# Mutating a nanobody against a Bacillaceae DUF3168 protein

A lysine projecting from a helix marked the site on the target, a DUF3168 domain-containing protein from Bacillaceae. Such a residue offers both a charged tip for salt bridges and a hydrocarbon stem for nonpolar contact. All structures and binding effects described here came from computation, not experiment.

Target sequence: MMNLLKYLFTLLSQAQKPVYFEQAPEKDSITLAPPKFPYIVFKLPDSLNVENDRQDYSLIIDIWDNRTDTTALENLTSQVDKLLYRLRVTDMNQFLMFERENRLMIPDEDTSIKRRQLQYTVKQYER

Starting nanobody, the binder: DVQLVESGGGLVQAGGSLGLSCAASGTINSDTIVGWYRQAPGKQREMVATSADVDLTIYADSAKGRFTISRDNAKNTVYLQMNSLKPEDTAVYYCNYGKIYRWYVGDQYWGQGTQVTVSS

Co-folded model of the target and the binder:
Amino acid sequence: MMNLLKYLFTLLSQAQKPVYFEQAPEKDSITLAPPKFPYIVFKLPDSLNVENDRQDYSLIIDIWDNRTDTTALENLTSQVDKLLYRLRVTDMNQFLMFERENRLMIPDEDTSIKRRQLQYTVKQYER
Amino acid sequence: DVQLVESGGGLVQAGGSLGLSCAASGTINSDTIVGWYRQAPGKQREMVATSADVDLTIYADSAKGRFTISRDNAKNTVYLQMNSLKPEDTAVYYCNYGKIYRWYVGDQYWGQGTQVTVSS
């Protein structure tokens, strides 16, 4: 789990936007200001032991923005998806396969807030 | 604020090798993501290699097998060894630095860049 978290932080940082695990804080602990839009939040809410040597994780990635024109948000969502789409990782003591399940536009009660969600299954095989 | 200073760029013939270095004013440890990005004229800046720890390295497909990122945490320095250089490797190479704080990676820092030119 810890290696997967560090890997995801490293991978998602290529988007060159703030990346948070589970939730964005009210204040970024470095800048002491609210998280700068656009930003990325990822979650690993579930895991399932499928076989003795395989575990599946649900990976949920939210991309948040506050601009009326959502073109840049859509482009960022596609950029993030491209980093993860059918990704296979064999360089660790494990083999990981990423499978994209969904790409969603999720409305917010505050209409100035825009949210896109990517959902993946991460299949982890023991080596 | 972290300052990053790249060095080692220059002109090299195709097939040659070049080593880049980046001195950081901030600490590089197991919670530091460092990397090399490049930008060719008319193109967007792209990742070449990133490292979050000695054993966690991600390379672009164009760099695999030819380029090696390494880090000397004691000297707060990041390196990129580039072998078998091709004209398409011509670009400004930028050092990148970010920290993993508890549950996030916030703002990232960049150097001024160093020019690499590969002649045929």

Residues are numbered sequentially along each chain. Initially, the binder's CDR1 and CDR2 loops met that lysine, target K6, and its helix, while CDR3 paired with the target strand at V19 and F21 and reached the loop spanning D28 to T31. Each variant was made from, and compared with, the parent sequence, meaning the best design up to that point.

1. D53G with D107A ranked lower than the starting design. In CDR2, D53 had formed a salt bridge with target K6, and in CDR3, D107 had rested against target T31. The variant could not be placed reliably, so neither loss could be singled out as the cause.

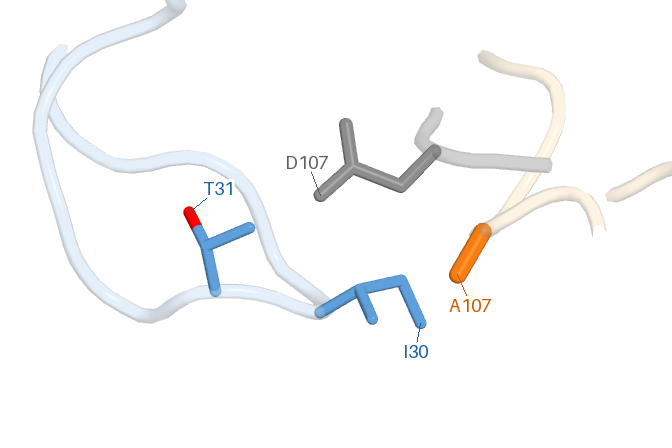
D107A near target I30 and T31, with the old side chain gray, the new one orange and target residues blue. Only one of the repeated predictions is pictured each time, with dashes for its possible hydrogen bonds; the text follows the consensus of the predictions, so the two can differ.

2. L56I and R102P made predicted binding far stronger, and this variant became the parent sequence. In CDR2, isoleucine kept leucine's contacts with target K6, Y7 and T10 and added M2, suggesting a better-fitting shape. In CDR3, R102 had lacked a steady partner, whereas proline grazed target F9 and F21 and may have stiffened the loop. Binder D31 also gained a salt bridge to target K6.

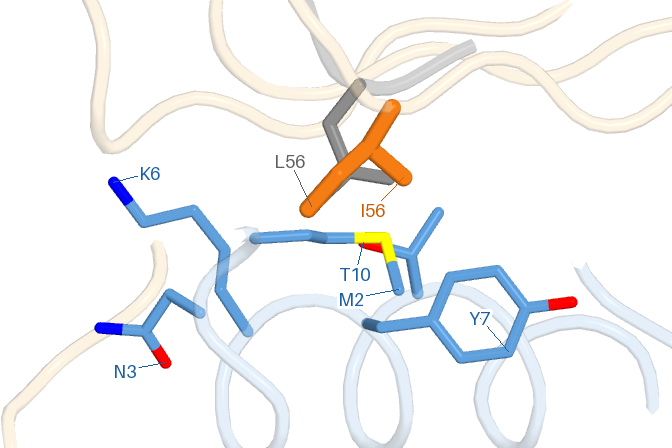
L56I beside target M2, K6, Y7 and T10.

3. With I58D and P102N, the design ranked far worse, and no dependable model of the complex emerged. CDR2's I58 had nestled against target Y7, T10 and L11, a largely nonpolar patch that probably disfavored a charge. Losing proline may also have loosened CDR3.

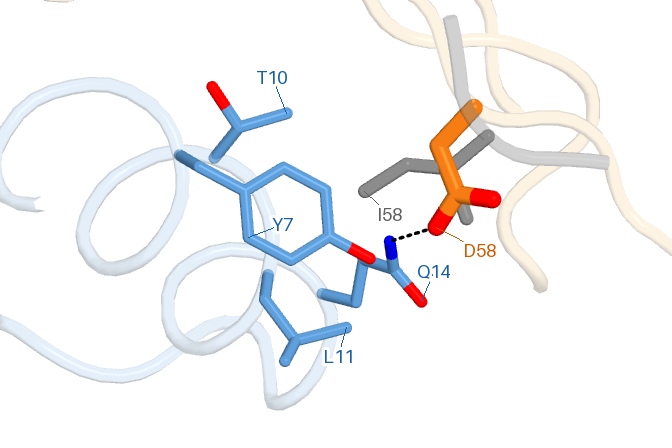
I58D beside target Y7, T10 and L11.

4. Y104R and Q108P, both in CDR3, ranked higher and were carried forward. Tyrosine had touched target Y20 and hydrogen-bonded to S29. Arginine lay along target Y20 and I30 and formed a salt bridge with D28, plausibly suiting a surface both nonpolar and acidic. Proline gave up only glutamine's faint contacts with target S13 and Q16.

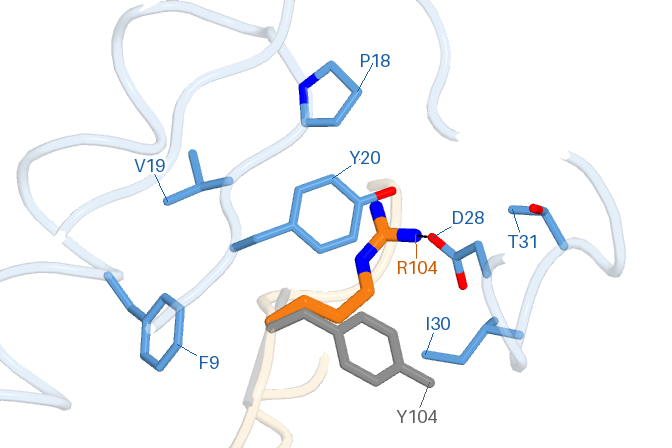
Y104R among target Y20, D28 and I30.

5. The pair I33E and I100K ranked far lower. CDR1's I33 had touched target T10, and CDR3's I100 had lain against target K6 and F9. The variant's placement was uncertain, but burying new charges against this helix was probably costly.

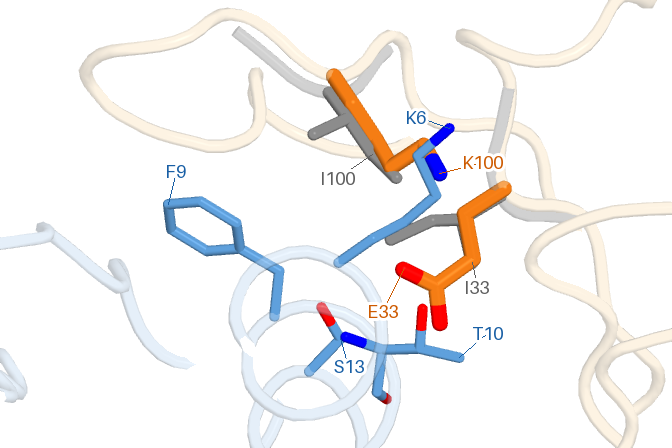
I33E and I100K laid onto the earlier design's pose, near target K6, F9 and T10.

6. After V105L and D107P in CDR3, predicted binding was stronger, and both joined the parent sequence. Leucine preserved valine's backbone hydrogen bond to target V19 and its contact with F9, while its longer side chain touched S13 instead of V19. Aspartate had only brushed target T31, whereas proline settled against I30. Binder framework residue Y37 gained a hydrogen bond to the target S13 backbone.

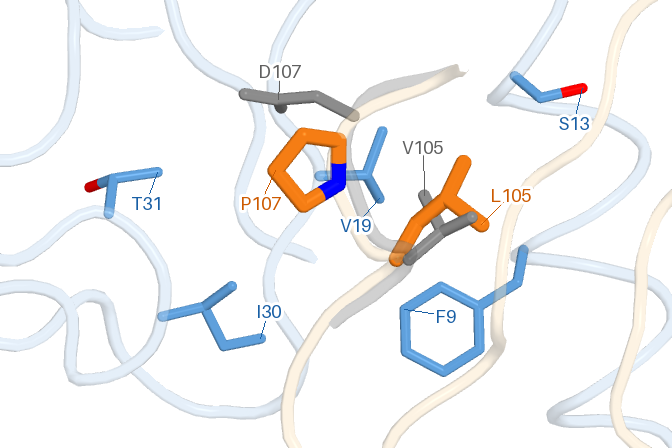
V105L and D107P with target F9, S13, V19, I30 and T31.

7. A52Y plus P107L ranked worse. In CDR2, tyrosine added target K6 to alanine's contact with T10, while leucine at 107 left target I30 for K17 and P18. The binder shifted, perhaps to accommodate the extra bulk, and its S30 and D31 lost their bonds to target K6.

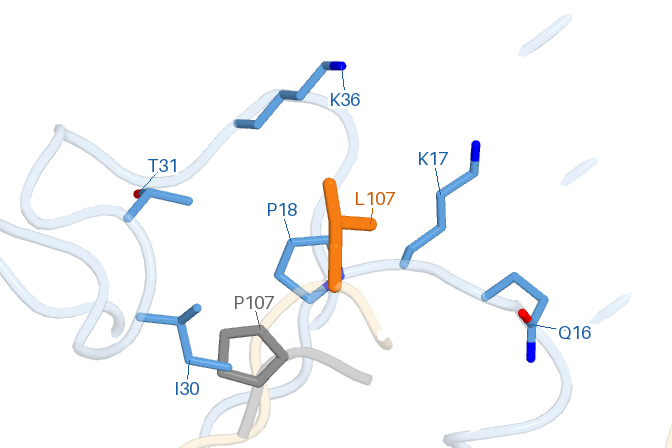
P107L near target K17, P18 and I30.

8. D53T and R104V weakened predicted binding. Threonine scarcely reached target K6, and valine retained target Y20 and I30 as neighbors but lost D28 and the hydrogen bond to Y20. Each mutation removed a salt bridge, so either could have been responsible.

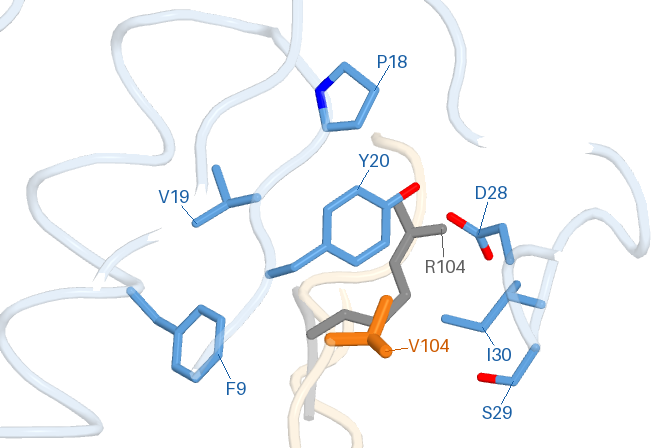
R104V beside target Y20, D28 and I30.

9. Combining D53L with P107T left the design ranked far lower. Leucine still lay against target K6 but could not pair with its charge, and threonine lost proline's contact with target I30 without finding another. Nonpolar contact with the lysine seemed a poor substitute for a salt bridge.

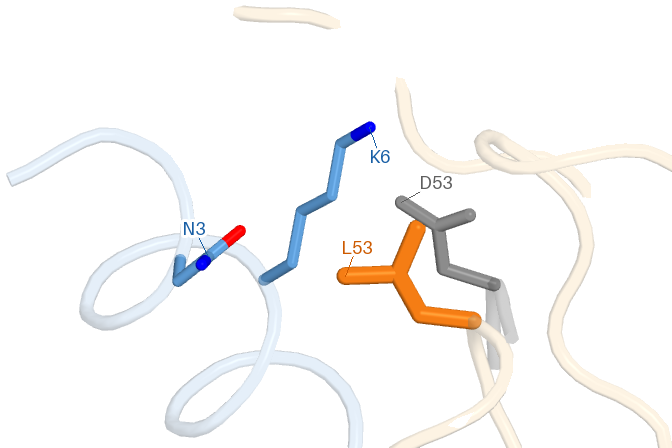
D53L next to target N3 and K6.

10. For D55E with P107A, predicted binding was weaker. CDR2's D55 had touched target M2 while sitting near the like-charged D91, and the longer glutamate met target M92 instead. Alanine traded target I30 for a glancing contact with P18. Binder Y37 and R45 lost hydrogen bonds to target S13 and Q16, which may have contributed.

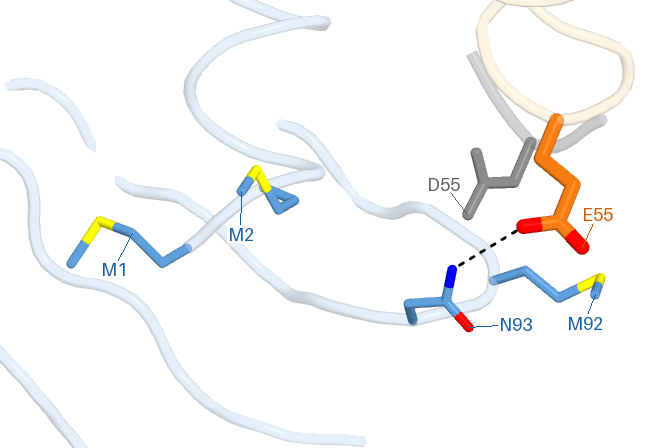
D55E near target M1, M2 and M92.

11. The variant carrying I56V and R104H ranked lower. The smaller valine stayed on the target helix but no longer reached M2. Histidine kept contact with target Y20 and I30 and hydrogen-bonded to S29, but, being shorter than arginine and mostly neutral, was probably a poor partner for D28.

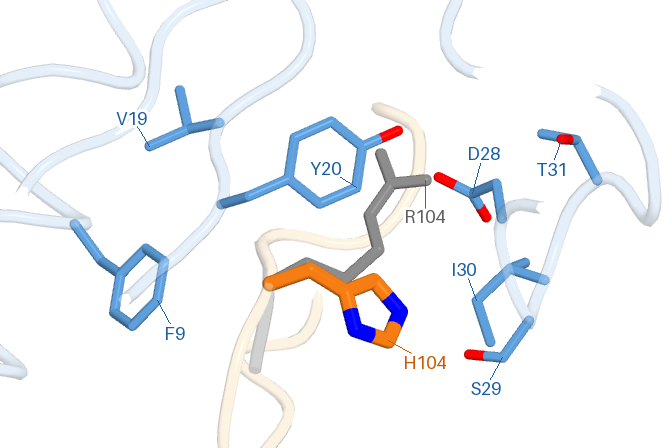
R104H among target Y20, D28, S29 and I30.

12. I56L and R104Y, both returns to starting residues, made predicted binding far weaker. Leucine lost target M2, and tyrosine lay against target Y20, S29 and I30 without a salt bridge to D28. This agreed with variants 2 and 4, though it did not separate the two positions.

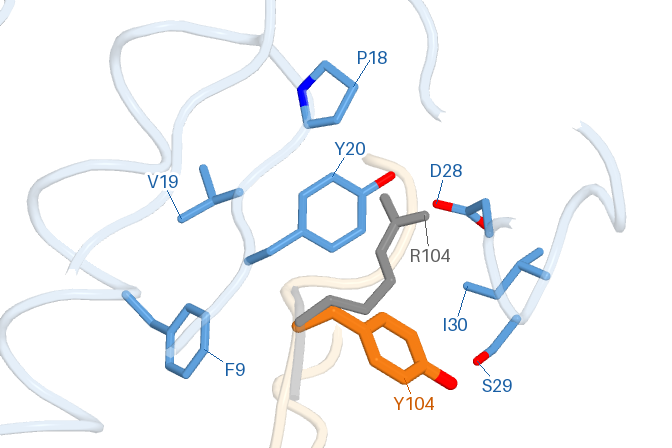
R104Y beside target Y20, D28, S29 and I30.

13. I56N together with R104F ranked worse. Asparagine hydrogen-bonded to the target Y7 backbone but gave up M2 and T10. Phenylalanine covered target Y20, S29 and I30, yet its ring could supply neither arginine's salt bridge nor its hydrogen bond.

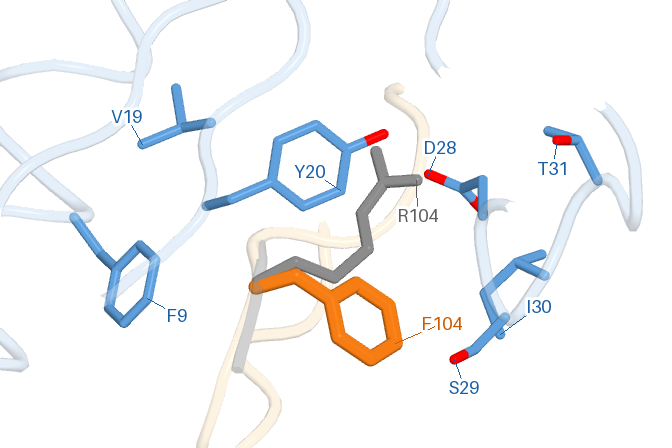
R104F near target Y20, D28, S29 and I30.

14. With I56L and Y101K, predicted binding weakened. Leucine again fell short of target M2, while lysine in CDR3 touched target I30 as tyrosine had. Binder R104, though retained, lost its hydrogen bond to target Y20, so the cost may have been shared between the loops.

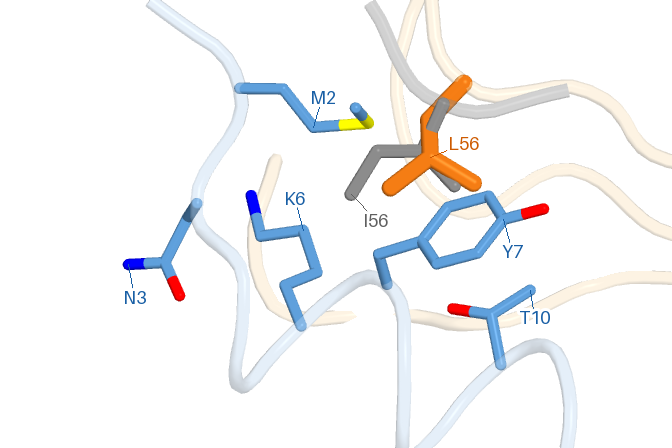
I56L beside target M2, K6, Y7 and T10.

15. I58F and L105Y ranked far worse. Phenylalanine kept target Y7, T10 and L11 and added V89, and tyrosine kept target F9, S13 and the backbone bond to V19. These contacts did not explain so large a drop, although the bulky rings may have strained the fit, since binder Y37 and R104 lost hydrogen bonds.

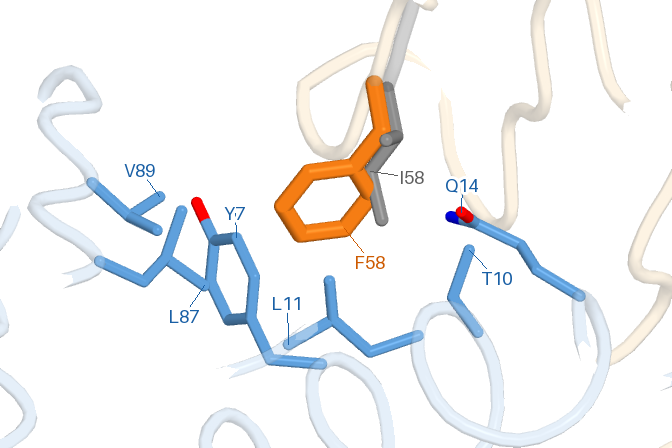
I58F among target Y7, T10, L11 and V89.

16. Introducing I58E and R104L gave a far lower ranking, with no trustworthy binding geometry. As in variant 3, an acid replaced the isoleucine facing target Y7, T10 and L11, a likely mismatch. Leucine also removed the charge that had paired with target D28.

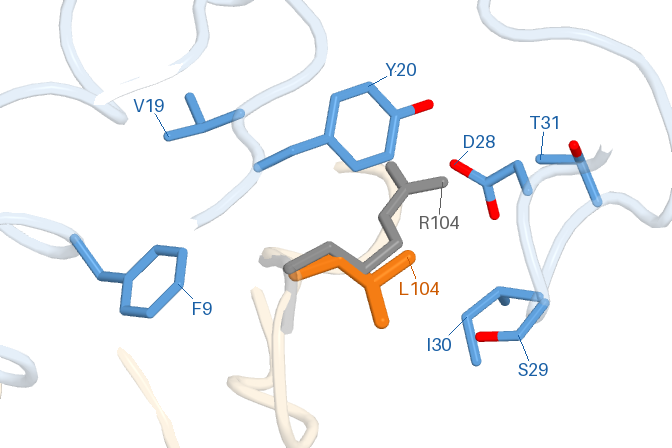
R104L near target Y20, D28 and I30.

17. W103I and L105V, in CDR3, left predicted binding far weaker. The backbone hydrogen bonds to target F21 and V19 survived, but the smaller side chains lost target I30 and S13, respectively. Strand pairing apparently needed the support of larger side chains.

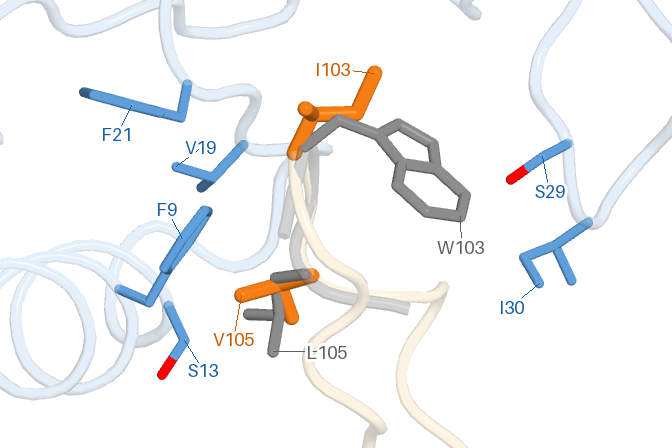
W103I and L105V with target S13, V19, F21 and I30.

The best design overall was variant 6, which ranked far higher than the start and carried L56I, R102P, Y104R, V105L, D107P and Q108P.

Final sequence: DVQLVESGGGLVQAGGSLGLSCAASGTINSDTIVGWYRQAPGKQREMVATSADVDITIYADSAKGRFTISRDNAKNTVYLQMNSLKPEDTAVYYCNYGKIYPWRLGPPYWGQGTQVTVSS

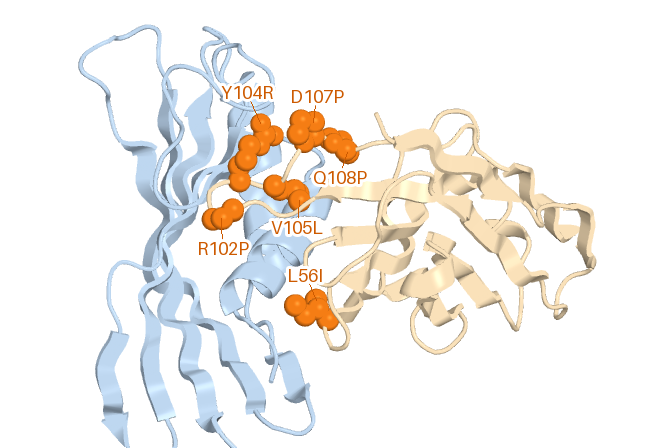
The final complex, with the target pale blue, the binder pale orange and side chains that differ from the start as orange spheres.

Because mutations came in pairs, the preferences of single positions remained inferences. Along the target helix, the predictions favored branched nonpolar binder residues: I56 reaching target M2, I58 against target Y7, T10 and L11, and I33 and I100 beside target F9. They also favored complementary charges, with binder D31 and D53 meeting target K6 and binder R104 meeting target D28.

In CDR3, the favored arrangement paired the backbones of W103 and L105 with the target strand and set P107 against target I30, while binder framework residues Y37 and R45 hydrogen-bonded to target S13 and Q16. The predictions argued against binder changes that put charges at 33, 58 or 100, placed aromatic rings at 52, 58 or 105, shrank 103 and 105, or replaced D53, I56, R104 or P107.